The starting design was an 81-residue minibinder set against an ATP-dependent DNA ligase from Mycobacteriales, or possibly a single domain of that protein. All the structures and binding effects described here were computed rather than measured, so however plausible, they remain predictions.

The target sequence: MADHDVRFSASRVRVAGIDFEFDVAIDGRTLGTLYVSEGNLQWRPKHGQKRIPISWKEFAEWAES

The starting binder: DRPRATLDVDENGNVTLSIPRYSEEERIGFTLGNTGNGETHEFPNVTESEAFMIFAAAAFVMGLDDGARLFLRAAEEAEAQ

Modelled complex:
């Protein structure tokens, strides 16, 4: 049984100019950064300089497979 | 084992994500920022399912409801494993 929570609370924000980014680590090993925007997702591998775009359609196809 | 994360979105667009934890020392390097204020949120040692719930919460905050539901679907798939 959990003895406390980690909580995140926010109000919806205006879309323009507001994006989120997540530094992703699994088992203590950094994998890269996920960028979430209105138009798409972007992935930057830990050792990469460029963001790799992933359309919402591409993501949906993966999630539904 | 671990209780499931919960995500609530009210009619005013307020988003609350709760991820149960057994200890405050369980941390991994999730950073949640936005371009408006640069806030950082740390999410200790999360499962794949919990990570997708975090992504869903952010997408709901951005008003990307369809994208958020895709993240929720991914969280359900990860939970089933």
């Amino acid at each position: 049984m959990a003895d406390h929570d980690v909580r995140f609370s926010a109000s919806r924000v205006r879309v323009a100019g507001i994006d989120f980014e997540f530094d992703v680590a699994i088992d203590g090993r950094t994998l890269g950064t996920l960028y979430v925007s209105e138009g798409n997702l972007q992935w930057r591998p830990k050792h990469g300089q460029k963001r790799i775009p992933i359309s919402w359609k591409e993501f949906a196809e993966w999630a539904e497979s | 084992d671990r209780p499931r994360a919960t995500l609530d979105v009210d009619e005013n667009g307020n988003v609350t994500l709760s991820i149960p934890r057994y200890s405050e020392e369980e941390r991994i390097g999730f950073t949640l920022g936005n371009t408006g204020n640069g806030e950082t949120h740390e999410f200790p040692n999360v499962t794949e399912s919990e990570a997708f719930m975090i992504f869903a919460a952010a997408a709901f905050v951005m008003g990307l409801d369809d994208g958020a539901r895709l993240f929720l679907r991914a969280a359900e798939e990860a939970e089933a494993q």

The binder sat edge to edge with two target strands. Its second strand formed backbone hydrogen bonds with target V6, F8 and A10, while its third paired with target E21. Its first helix lay against the target's aromatic trio of F8, F20 and F22, and its second reached the target helix carrying W56 and F59.

Round 1 made the edit V15H in the binder's second strand, where valine shared a backbone hydrogen bond with target A10. The edit was predicted to weaken binding and was dropped. The variant could not be placed reliably on the target, but valine favors strands, and the bulkier histidine may have unsettled the pairing.

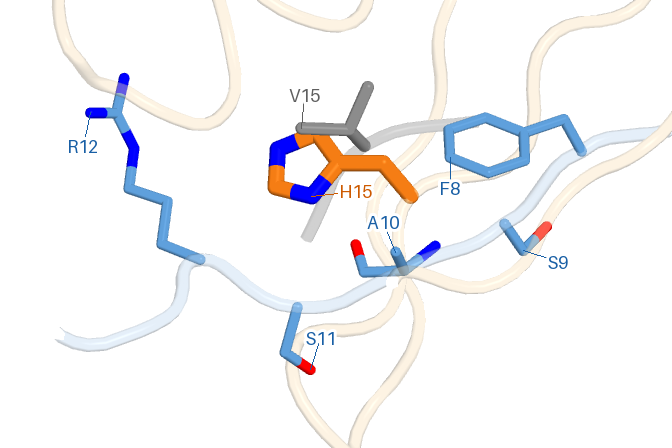
V15H is overlaid on the earlier pose near target F8, A10 and R12, with the old side chain gray, the new one orange and target residues blue. Here and below, any dashes link polar atoms that lie close in one sampled model; the discussion ignores those that don't recur across predictions.

Round 2 combined N34L in the third strand with D65L in the second helix. The asparagine had rested against target F20, and the aspartate had formed a salt bridge with target R12. The computed effect on binding was detrimental, and neither edit stayed. No dependable pose emerged. Leucine cannot form that salt bridge, which offers one explanation, although either edit could have been responsible.

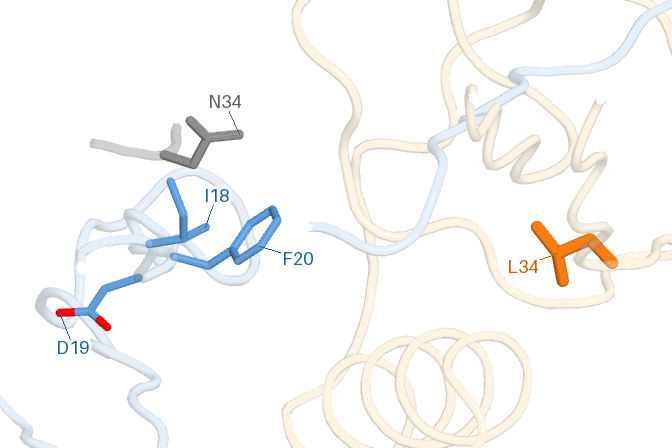
N34L is overlaid on the earlier pose beside target I18, D19 and F20.

Round 3 paired S18V in the second strand with G33R in the third. The serine had only grazed target D5, V6 and R7, while the glycine had bonded to the backbone of target E21. Relative to the best design so far, still the start, predicted binding improved, and both edits were carried forward. Valine packed against target D5 and R7. Arginine kept the backbone bond and added salt bridges to target E21 and D23. Elsewhere, binder T35 gained contact with target D19, while binder R21 and F60 lost hydrogen bonds to target H4 and R12, respectively. A strand-friendly valine and a positive charge beside two acids could both have helped.

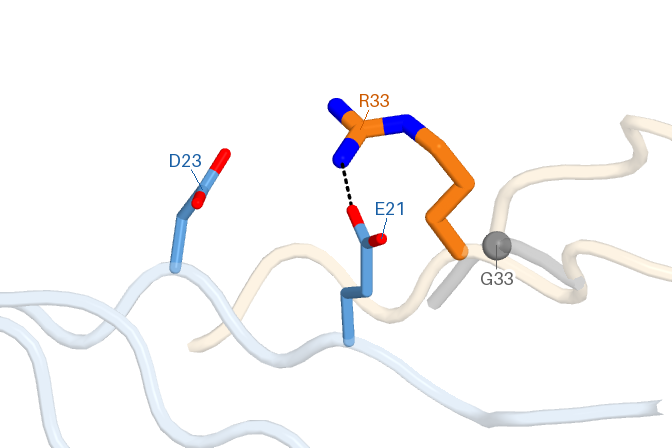
G33R is shown with target E21 and D23.

Round 4 tried L64P in the loop between the binder's helices, where leucine leaned on target E38. The edit was expected to weaken binding severely, so leucine stayed. The modelled placement was uncertain. Proline restricts the backbone and may have distorted the turn that positions the two helices.

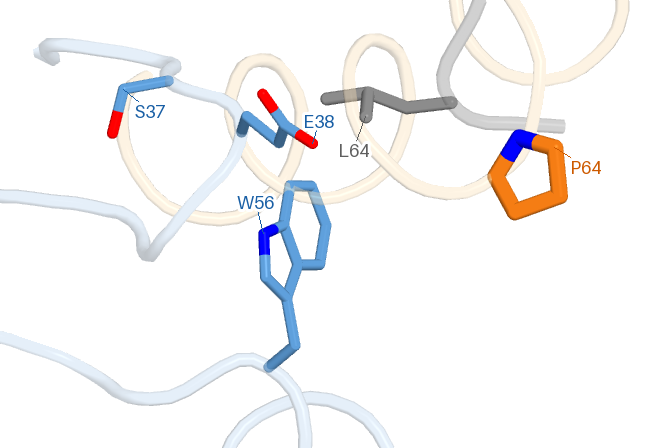
L64P is overlaid on the earlier pose near target S37, E38 and W56.

Round 5 brought together T35R and V61S. The threonine, in a loop, had hydrogen-bonded to target D19 and touched both it and E21. The valine, in the first helix, had nestled against target F8, A10 and F20 and bonded to the backbone of target V13. The predicted effect on binding was unfavorable, and the pair was discarded. Arginine gained a salt bridge to target E21 but kept only the backbone-to-backbone bond with D19. Serine scarcely reached its neighbors, and binder M62 lost contact with target D19. A small polar group in a greasy site was a likely cost, though the arginine may have contributed.

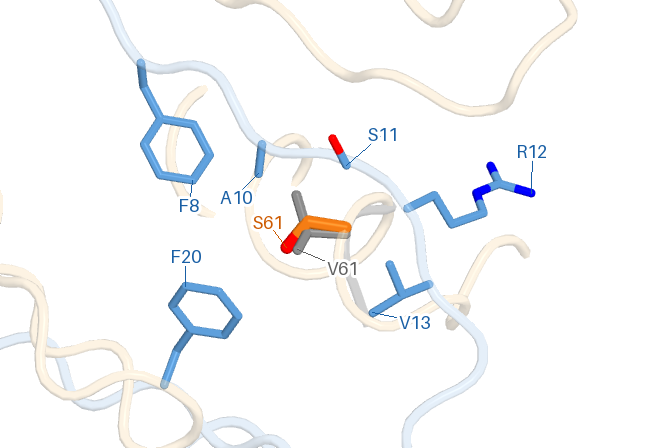
V61S is shown among target F8, A10, V13 and F20.

Round 6 tested I19L and G67L. The isoleucine, in the second strand, had paired with the backbone of target V6, and the glycine, in the second helix, had just brushed target W56. Against the best design so far, modelled binding deteriorated sharply, and both edits were dropped. There was no trustworthy pose to inspect. Leucine may have supported the strand less well, crowded the helix, or both.

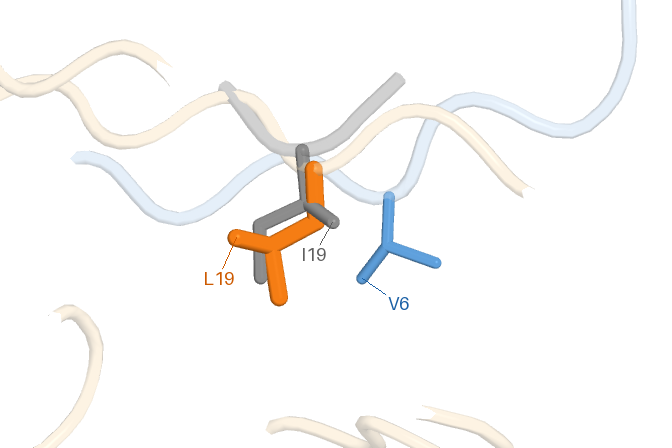
I19L is shown beside target V6.

Round 7 made the edit F55Y in the first helix, where phenylalanine pressed against target F22 and L34. It was predicted to weaken binding greatly and was not kept. The variant found no convincing placement. Tyrosine adds only a hydroxyl, which suggests that this hydrophobic spot lacked either the room or a hydrogen-bond partner for it.

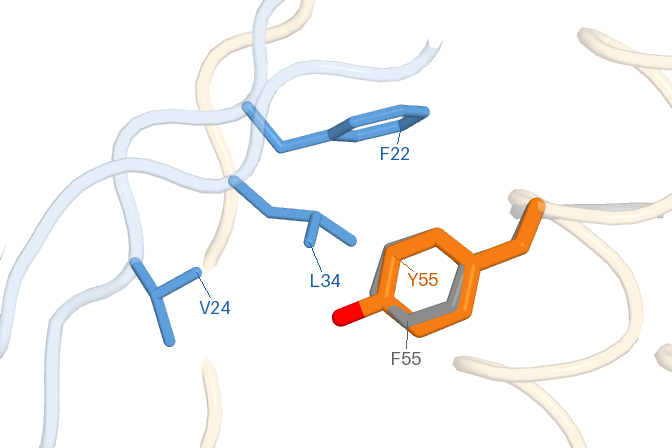
F55Y is shown with target F22, V24 and L34.

Round 8 coupled V18E with T35R. The valine had lain against target D5 and R7, and the threonine against target D19 and E21. The computed effect on binding was detrimental, so neither was adopted. Glutamate formed a salt bridge with target R7 but gave up D5, while arginine bridged to target E21 and again lost a hydrogen bond to D19. Binder T16 also picked up target S9. Salt bridges often yield little when water competes for the charges, and these may not have repaid the lost contacts.

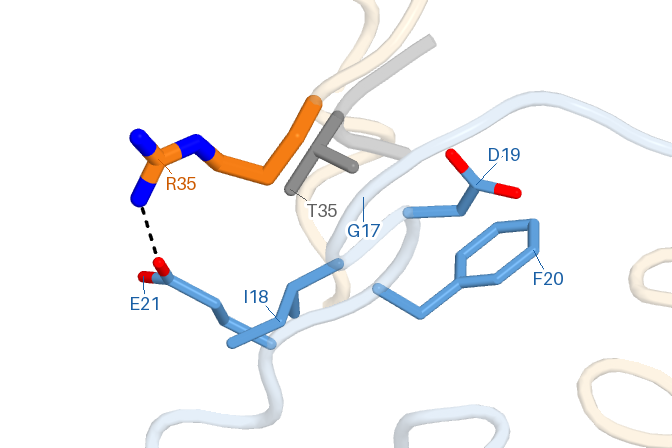
T35R is shown alongside target G17 through E21.

Round 9 joined T16Q in the second strand with V61Y. The threonine had made only glancing contact with target F8 and S9, whereas the valine filled the space between target F8, A10 and F20. Compared with the best design so far, predicted binding fell steeply, and the pair was set aside. The pose was unresolved. Tyrosine may have been too large where serine had been too small, although neither was tested alone.

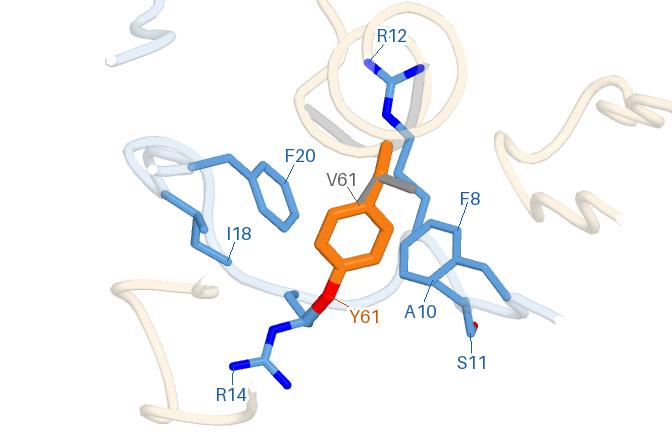
V61Y is shown among target F8, A10, R12 and F20.

Round 10 tried G67F, replacing the glycine that skimmed target W56. The edit was expected to weaken binding, and glycine remained. No reliable contacts could be read, but this result and the earlier leucine variant both fit the idea that the helix had little room here for a large side chain.

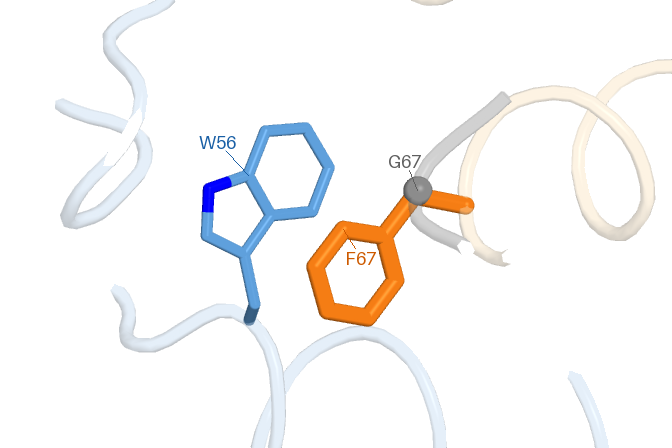
G67F is shown beside target W56.

Round 11 made the edit R73K in the second helix, where arginine lay against target E64. The predicted effect on binding was about neutral, and arginine was retained. Lysine made the same contact, suggesting that either long, positive side chain could serve.

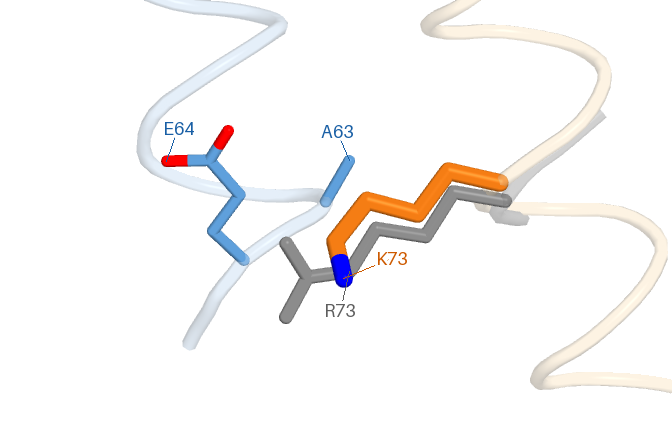
R73K is shown with target A63 and E64.

Round 12 tested F30I in the third strand, where phenylalanine touched target F22 and V24. Relative to the best design so far, modelled binding improved, and the edit was kept. Isoleucine held both contacts, and binder F71 gained one with target V36. The smaller, branched side chain suits a strand and may have let the surrounding surfaces settle closer together.

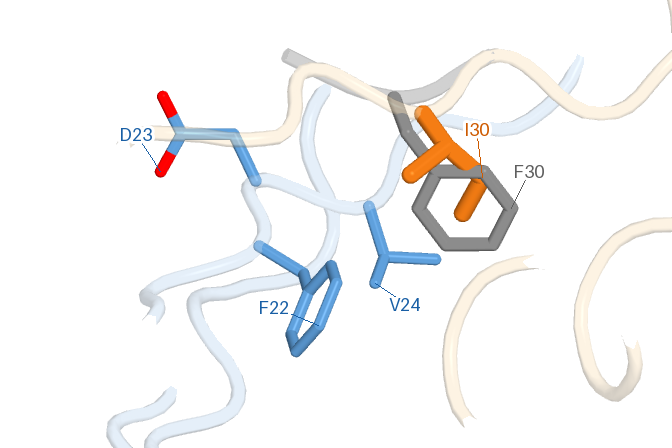
F30I is shown with target F22, D23 and V24.

Round 13 tried E42N in the fourth strand, where glutamate hardly reached target V6. The edit was expected to leave binding much as it was and was not carried forward. Asparagine remained just as peripheral, which probably explains why removing the charge mattered little.

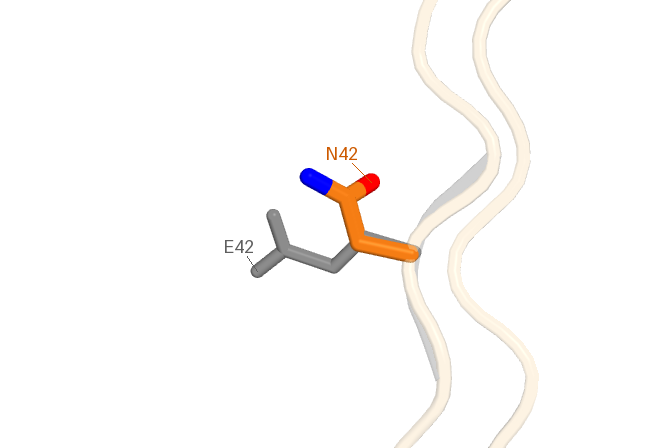
E42N is shown with no target residue near enough to draw.

Round 14 combined S23E with R33P. The serine sat in a loop without lasting target contact, while the arginine bonded to the backbone of target E21 and formed salt bridges with target E21 and D23. The computed effect on binding was strongly detrimental, and both edits were rejected. With no secure pose, proline was the likelier suspect on chemical grounds, since it lacks both the charge and the backbone hydrogen used in strand pairing.

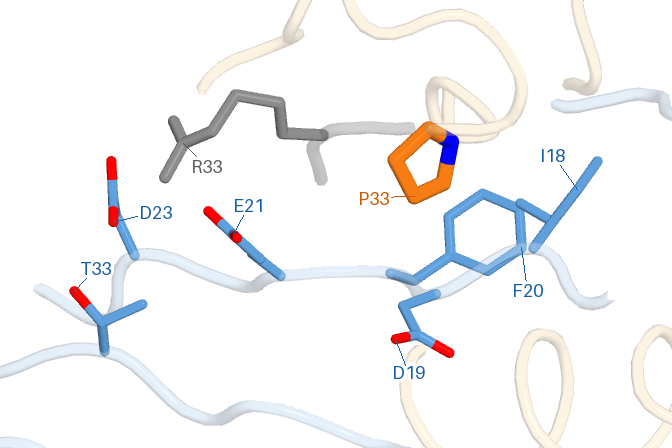
R33P is overlaid on the earlier pose near target F20, E21 and D23.

Round 15 paired L32I in the third strand with H41Y in the fourth. The leucine had contacted target F8, F20 and F22, and the histidine target F8. Next to the best design so far, predicted binding was essentially unchanged, so neither edit was taken up. Both new residues kept their predecessors' partners, although binder R27 lost contact with target I26. The swaps may each have been harmless, or their effects may have cancelled.

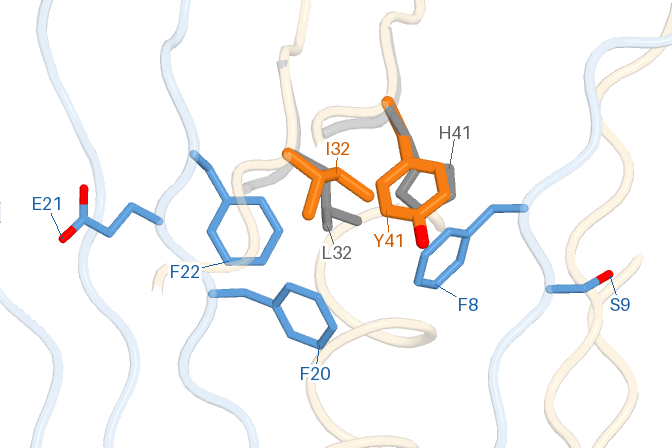
L32I and H41Y are shown with target F8, F20 and F22.

Round 16 made the edit N34Q, lengthening the side chain that rested on target F20. It was predicted to leave binding about the same, and asparagine stayed. Glutamine touched target I18 as well as F20, but the extra reach apparently added little.

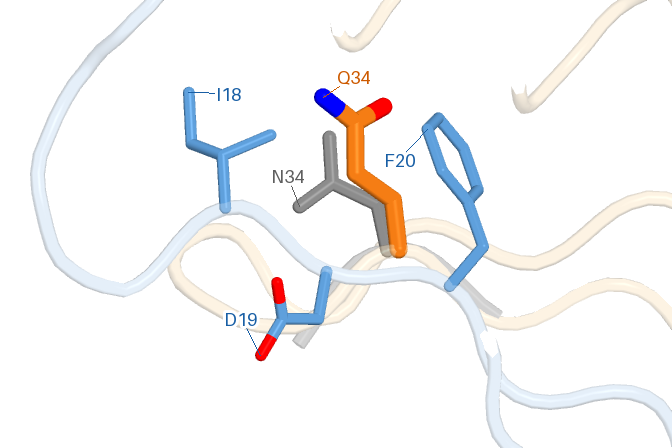
N34Q is shown beside target I18, D19 and F20.

Round 17 tried L32M, at the leucine facing target F8, F20 and F22. The modelled effect on binding was favorable, and methionine was carried forward. It touched the same rings, so the contacts alone did not explain the gain. Its flexible, unbranched chain may have fitted among them better than leucine or isoleucine could.

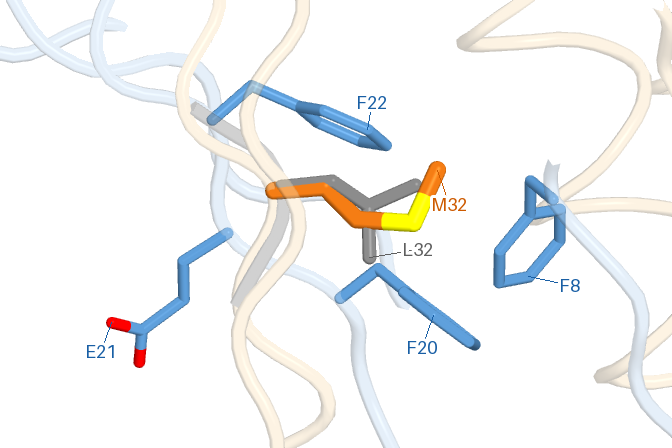
L32M is shown among target F8, F20 and F22.

Round 18 combined T31V in the third strand with E77K in the second helix. The threonine had shared a backbone hydrogen bond with target D23, and the glutamate had no consistent target partner. Relative to the best design so far, predicted binding improved, and both edits were kept. Valine preserved the backbone bond, while lysine lay against target W62 and hydrogen-bonded to target S65. Lysine's long chain and charged tip suit that pairing, but valine may also have steadied the strand, so the credit could not be divided.

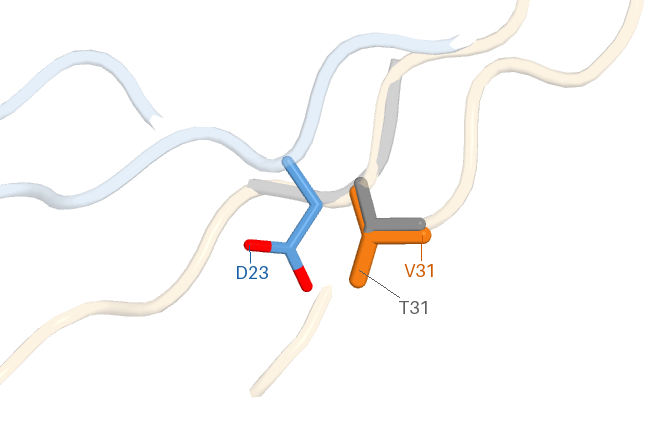
T31V is shown with target D23.

That variant was the best overall. It carried S18V, F30I, T31V, L32M, G33R and E77K, had a confidently modelled interface, and was predicted to bind far better than the start.

Its sequence: DRPRATLDVDENGNVTLVIPRYSEEERIGIVMRNTGNGETHEFPNVTESEAFMIFAAAAFVMGLDDGARLFLRAAEKAEAQ

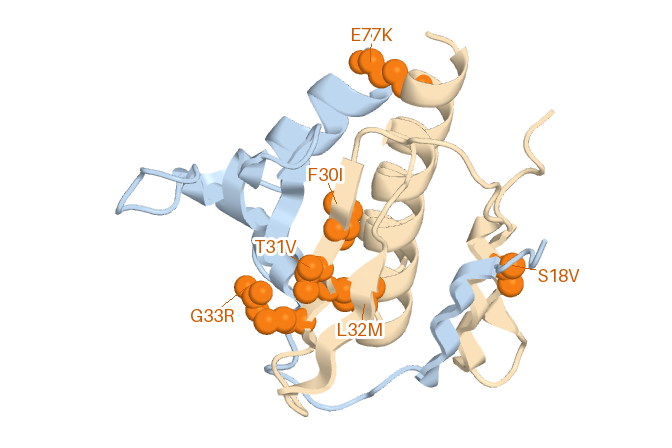
The whole final complex is shown with the target pale blue, the binder pale orange and the side chains that differ from the start as orange spheres.

For this target, the predictions favor a binder that pairs with both strand edges and covers the aromatic patch between them. Binder positions 13 to 19 and 29 to 35 carried the backbone pairing, and the preferred design had branched, strand-forming residues at 15, 18, 19, 30 and 31. Over target F8, F20 and F22, the favored side chains were hydrophobic and closely sized: isoleucine at binder position 30, methionine at 32, phenylalanine at 55 and valine at 61. Binder L70 and F71 extended that greasy surface onto the target helix.

Around this core, the predictions favor arginine at binder position 33 facing target E21 and D23, threonine at 35 beside target D19, aspartate at 65 opposite target R12, and lysine at 77 reaching target W62 and S65, though all of these preferences rest on paired edits. Binder positions 34, 42 and 73 tolerated modest swaps. The predictions argue against proline in the paired strand or the loop between the helices, polar groups in the hydrophobic core, bulk at binder positions 15, 61 and 67, and new salt bridges that come at the expense of existing packing and hydrogen bonds.